# Mutating a minibinder against an archaeal head-tail adaptor protein

The target is a head-tail adaptor protein from Archaea.

Target sequence: MFTSLLNKTGEVKRKVTVSSNSFNEQIFQWSTVTTIALALQPIKEELRYEVGGTTYVATNQGFCDFGVDIEPGDKLIVDSVEYLVLAVMNDGGRDHHYKLILSKV

Starting binder: NPSLYELQEMAIPAYLELKYLKENGKTKEAREKAKELLDLEIKLAERAESEEERRNAIKIIKDSIKEIKKLQ

All structures and binding effects described here come from computation rather than measurement.

## Round 1: glutamine in place of Ile12

With glutamine in place of Ile12, the binder is predicted to bind more weakly. Ile12, on helix 1, rests against the target's Ala39 and Phe63, while the variant cannot be placed reliably. A polar amide probably suits this greasy patch poorly. The starting design remains the current lead.

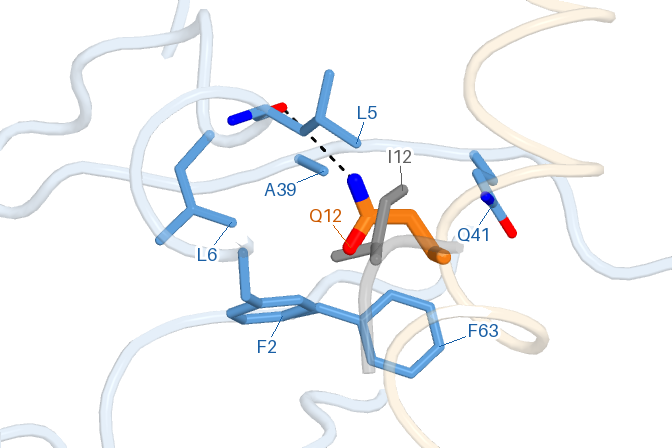
Glutamine (orange) in place of binder Ile12 (gray), with target residues including Ala39 and Phe63 in blue. Throughout, dashed lines are the polar contacts of just the one model drawn; the text follows the consensus of the predictions, so the two can differ.

## Round 2: threonine in place of Lys19

Threonine in place of Lys19 is predicted to diminish binding and is dropped. This helix 1 lysine forms a salt bridge with target Asp65. No convincing complex emerges for the variant, but a short, neutral side chain cannot supply that charge pairing.

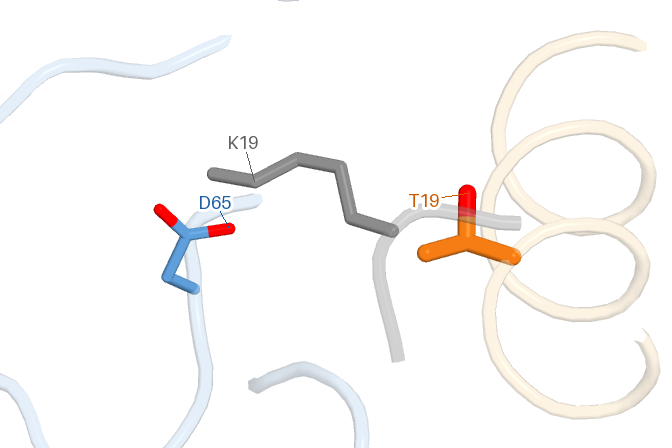
Threonine in place of binder Lys19, shown with target Asp65.

## Round 3: glutamine in place of Tyr5

Putting glutamine in place of Tyr5 gives a poorer predicted binder. From early in helix 1, the tyrosine lies against target Gln41, Pro42 and Lys44, hydrogen bonding to Gln61 and the Pro42 backbone. The variant's placement is uncertain, though glutamine presumably cannot combine ring packing with those bonds. Tyr5 stays.

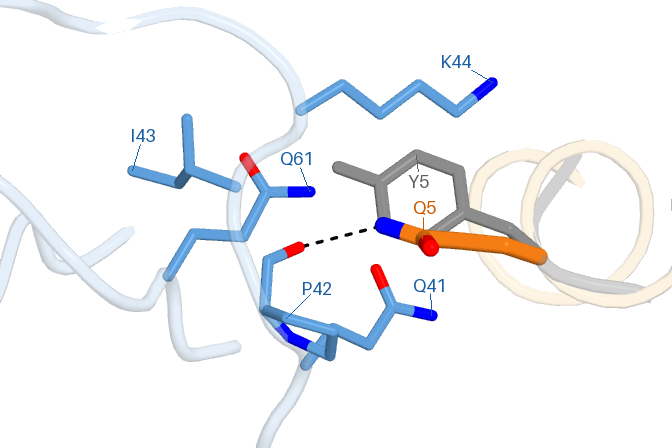
Glutamine in place of binder Tyr5, with target Gln41, Pro42, Lys44 and Gln61.

## Round 4: glutamate in place of Asp63

Glutamate in place of Asp63 leaves predicted binding about the same. On helix 3, the aspartate contacts target Phe2 and hydrogen bonds to Thr3, whereas glutamate only grazes them. Those bonds may contribute little overall, perhaps because water competes for them. The current lead is unchanged.

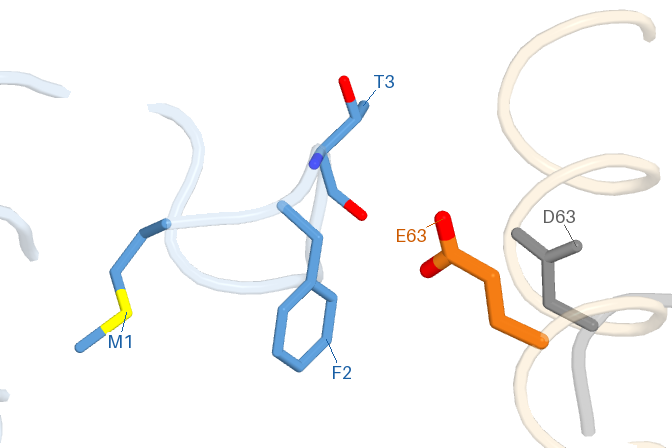
Glutamate in place of binder Asp63, beside target Met1, Phe2 and Thr3.

## Round 5: isoleucine in place of Pro13

With isoleucine in place of Pro13, the design is predicted to bind far more tightly and becomes the current lead. Both residues touch target Phe63 and His97. Elsewhere, binder Glu9 now meets target Phe63, binder Ala34 meets target Phe2, and binder Glu67 hydrogen bonds to the target's Met1 backbone.

Isoleucine offers more hydrophobic surface and restores the backbone NH that proline lacks, so better packing and a more regular helix 1 may both contribute.

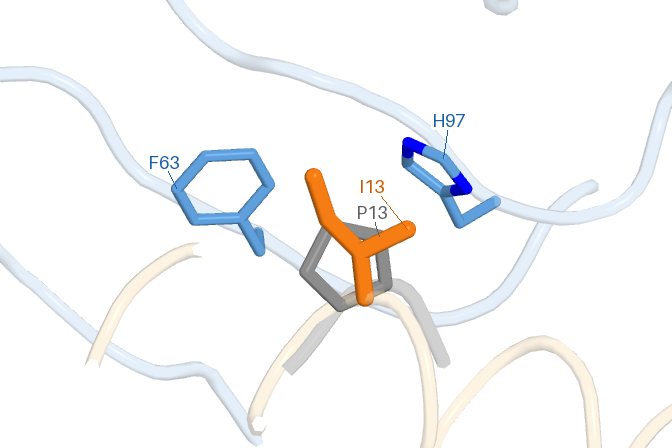
Isoleucine in place of binder Pro13, with target Phe63 and His97.

## Round 6: glutamine in place of Leu16, aspartate in place of Glu67

This round combines glutamine in place of Leu16 with aspartate in place of Glu67, and the predicted effect is strongly negative. Leu16, on helix 1, nestles among target Leu6, Phe63, Cys64, Asp65 and His97. Binder Glu67, on helix 3, reaches target Met1 and Phe2. The variant has no dependable binding mode. Polarity in the leucine's niche is a plausible cause, but the mutations cannot be judged separately. Neither is kept.

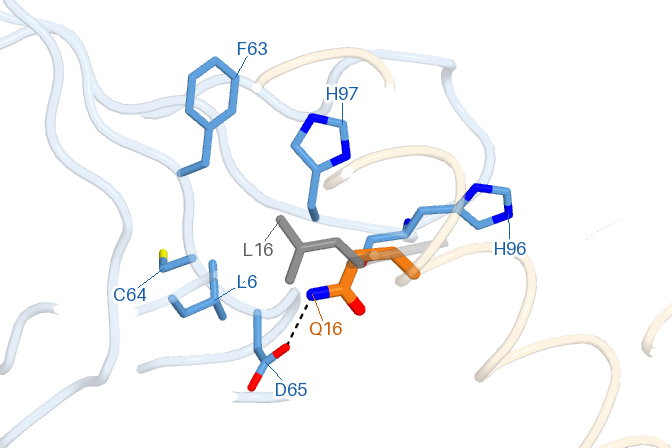
Glutamine in place of binder Leu16, with target Leu6, Phe63, Cys64 and His97.

## Round 7: arginine in place of Lys19

Arginine in place of Lys19 is predicted to boost binding and is carried forward. The salt bridge to target Asp65 persists, and binder Glu17 gains a hydrogen bond to target His96. Arginine's broad guanidinium group may pair with the carboxylate more favorably than lysine's amine does.

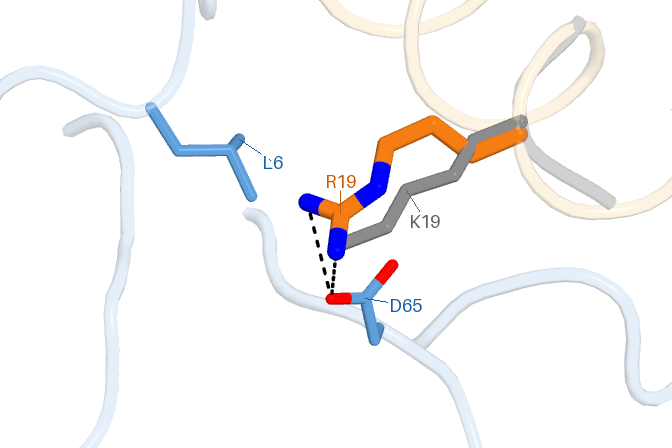
Arginine in place of binder Lys19, near target Leu6 and Asp65.

## Round 8: methionine in place of Leu16

The modelled interface deteriorates sharply with methionine in place of Leu16. Methionine keeps the leucine's target partners except Asp65. Binder Ile12 gains target Gln41, but binder Tyr5 and Tyr15 lose their packing against target Pro42 and Leu6, respectively. These modest shifts hardly explain so large a drop, though the niche may need leucine's branched shape. Leu16 stays.

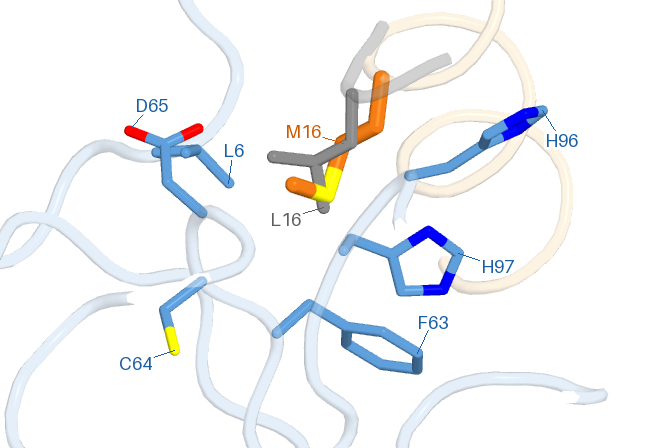
Methionine in place of binder Leu16, among target Leu6, Phe63, Asp65 and His97.

## Round 9: tyrosine in place of Ile13

Predicted binding holds roughly steady with tyrosine in place of Ile13. The ring still covers target Phe63 and adds a hydrogen bond to Asp91. Among other shifts, binder Leu16 and Arg19 pick up target His96, while binder Tyr15 and Leu16 lose target Leu6. Gains and losses seem to cancel, and the current lead keeps isoleucine.

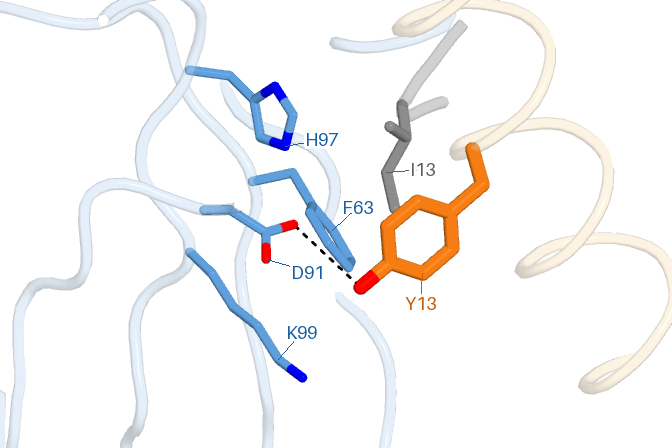
Tyrosine in place of binder Ile13, with target Phe63, Asp91 and His97.

## Round 10: leucine in place of Arg19

Leucine in place of Arg19 makes a poorer predicted binder, so arginine is retained. Leucine merely brushes target Asp65, and binder Glu17 loses its hydrogen bond to target His96. Together with the threonine result, this suggests that the position needs a positive charge.

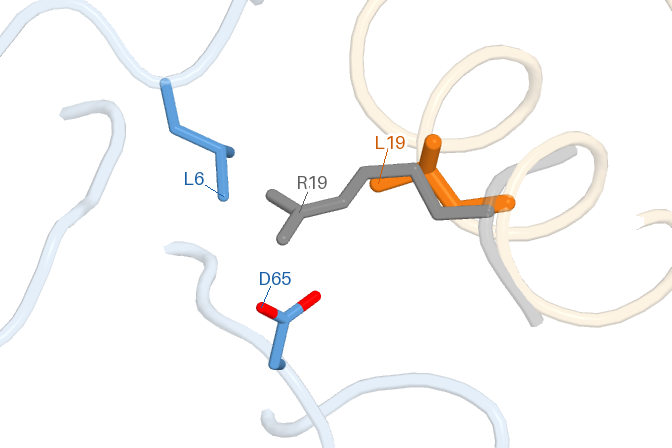
Leucine in place of binder Arg19, near target Leu6 and Asp65.

## Round 11: aspartate in place of Glu9

With aspartate in place of Glu9, the design is predicted to bind much more weakly. The helix 1 glutamate hydrogen bonds to target Gln61 and leans on Phe63, while the variant finds no trustworthy fit. The charge is unchanged, so shorter reach or aspartate's lower helix propensity may be responsible. Glu9 stays.

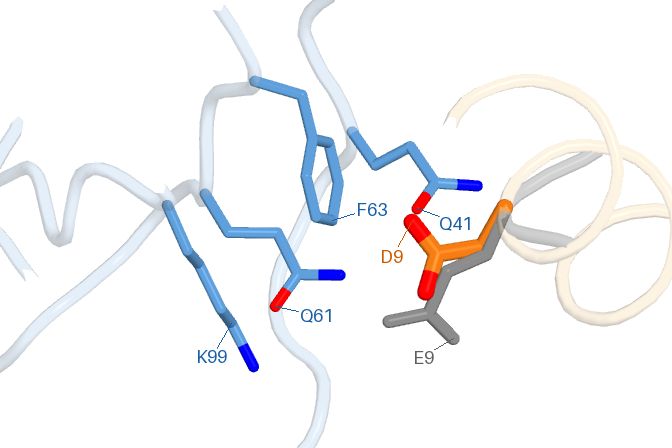
Aspartate in place of binder Glu9, overlaid on the earlier design's pose, with target Gln61 and Phe63.

## Round 12: threonine in place of Ile13

Threonine in place of Ile13 is predicted to diminish binding greatly and is discarded. It gives up target Phe63 and scarcely reaches His97. Despite new contacts elsewhere, binder Tyr5 also loses its hydrogen bonds to target Pro42 and Gln61. Since isoleucine and tyrosine both serve here, ample nonpolar surface appears to matter.

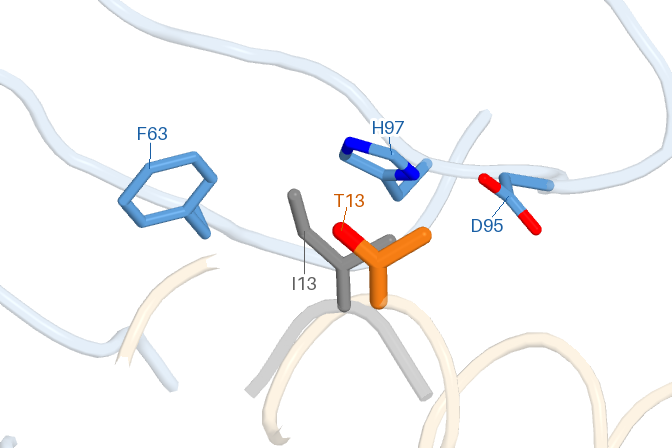
Threonine in place of binder Ile13, with target Phe63, Asp95 and His97.

## Round 13: serine in place of Glu9

For serine in place of Glu9, the predicted effect is negative. Serine hydrogen bonds to target Gln41 but forfeits the contacts with Gln61 and Phe63. Both shorter replacements therefore point to a need for reach, although length alone does not explain aspartate's larger penalty. Glutamate is kept.

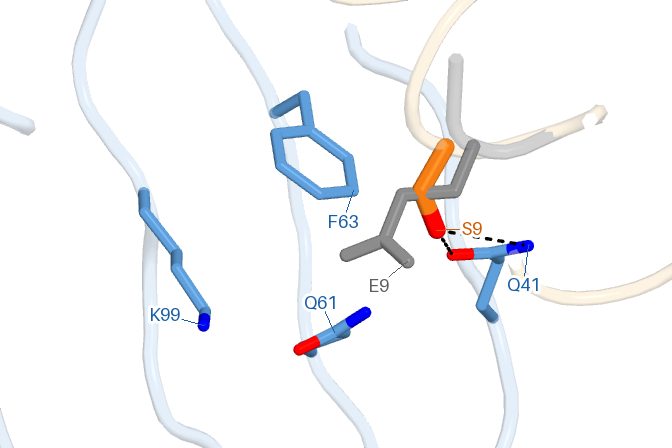
Serine in place of binder Glu9, with target Gln41, Gln61 and Phe63.

## Round 14: glutamine in place of Glu41, asparagine in place of Ile60

With glutamine in place of Glu41 and asparagine in place of Ile60, the modelled interface improves, and both enter the current lead. On helix 2, Glu41 has no stable target contact, and glutamine only skims target Leu5. On helix 3, Ile60 touches target Thr3, whereas asparagine sits against Phe2 and Leu5 and hydrogen bonds to Ser4.

Helix 1 contacts shift too: binder Tyr15 trades target Ser4 for Phe2, and binder Glu9 loses its bond to target Gln61, which thus seems dispensable. The asparagine's contacts are suggestive, but neither mutation is tested alone.

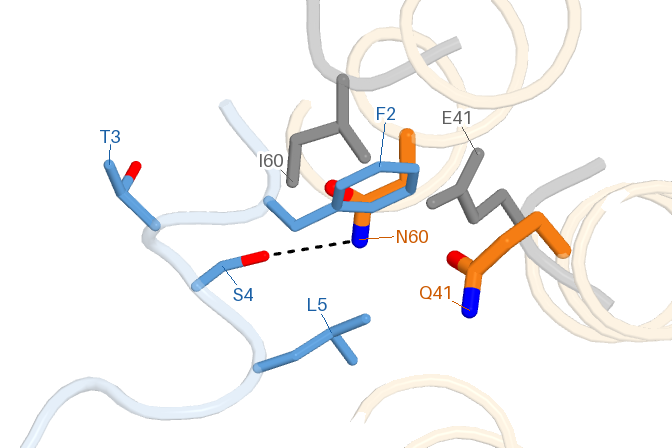
Asparagine in place of binder Ile60 and glutamine in place of Glu41, with target Phe2 through Leu5.

## Round 15: asparagine in place of Ile12, phenylalanine in place of Glu17

Asparagine in place of Ile12 plus phenylalanine in place of Glu17 yields a far poorer predicted binder. In the current lead, Ile12 covers target Ala39, Gln41 and Phe63. Binder Glu17 forms a salt bridge with target Arg94 and touches His96, albeit near the like-charged Asp91. The variant cannot be positioned with confidence. Lost hydrophobic packing, lost charge pairing or both could be responsible, and the pair is dropped.

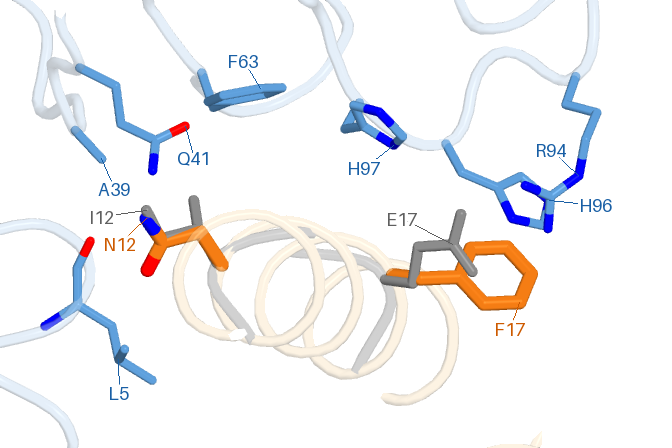
Phenylalanine in place of binder Glu17 and asparagine in place of Ile12, overlaid on the earlier design's pose, with target Ala39, Phe63, Arg94 and His96.

## Round 16: alanine in place of Ser64, leucine in place of Lys66

Alanine in place of Ser64 together with leucine in place of Lys66 has an essentially neutral predicted effect. Both lie on helix 3. Alanine preserves serine's contact with target Phe2, while leucine largely loses lysine's contact with target Met1. This edge seems tolerant, but the pair is not adopted.

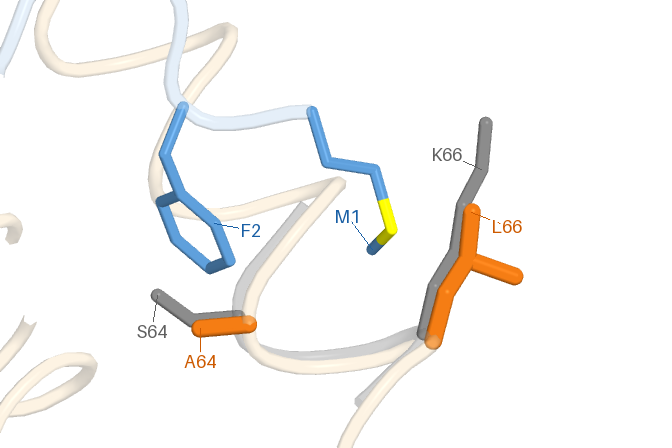
Alanine in place of binder Ser64 and leucine in place of Lys66, beside target Met1 and Phe2.

## Round 17: asparagine in place of Leu16, arginine in place of Glu67

Given asparagine in place of Leu16 and arginine in place of Glu67, the design is predicted to bind far more weakly. The original residues engage the target's Phe63 niche and its Met1 and Phe2, respectively, while the variant's bound arrangement is unresolved. This fits a need for leucine, although the charge reversal could also hurt. Neither mutation is kept.

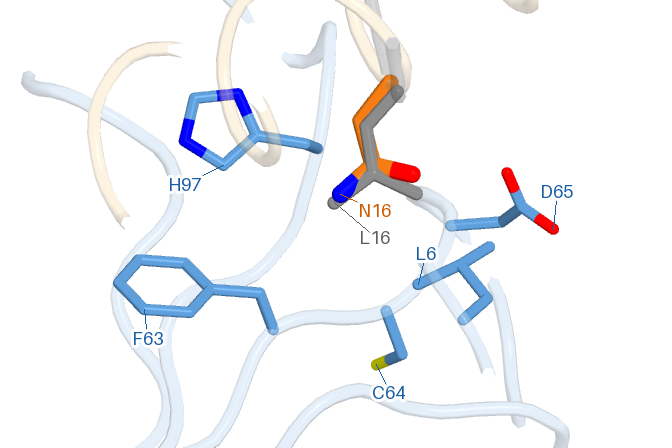
Asparagine in place of binder Leu16, overlaid on the earlier design's pose, with target Leu6, Phe63 and His97.

## What this target wants from a binder

The best design comes from round 14. Carrying Ile13, Arg19, Gln41 and Asn60, it is a far better predicted binder than the start, with a confidently modelled interface.

Final binder: NPSLYELQEMAIIAYLELRYLKENGKTKEAREKAKELLDLQIKLAERAESEEERRNAIKNIKDSIKEIKKLQ

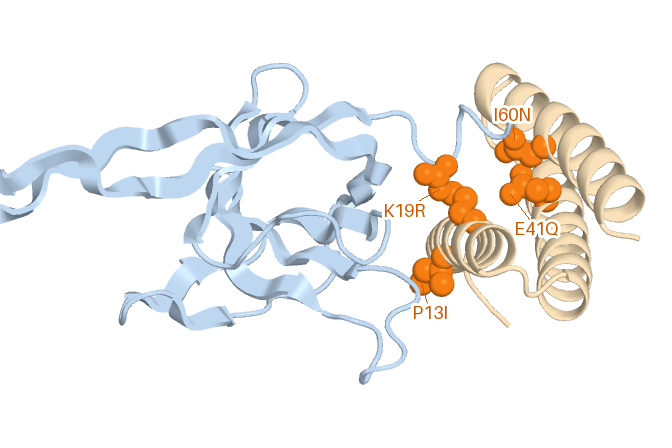
The final complex, with the target pale blue, the binder pale orange and side chains that differ from the start as orange spheres.

The predictions favor a hydrophobic face on helix 1 against target Phe63: binder Ile12, a bulky isoleucine or tyrosine at 13, and leucine at 16. Around it, they favor binder Tyr5 for ring packing and hydrogen bonds, glutamate's reach at 9, and a positive charge at 19, preferably arginine, facing target Asp65.

Helix 3 holds the target's N-terminus and appears more forgiving at binder positions 63, 64 and 66. Binder Asn60 and Gln41 are supported only as a pair.

On the binder, the predictions argue against glutamine at 5 or 12, short side chains at 9, proline or threonine at 13, and neutral residues at 19. Even methionine is disfavored at 16, while mutations at 17 and 67 remain untested in isolation.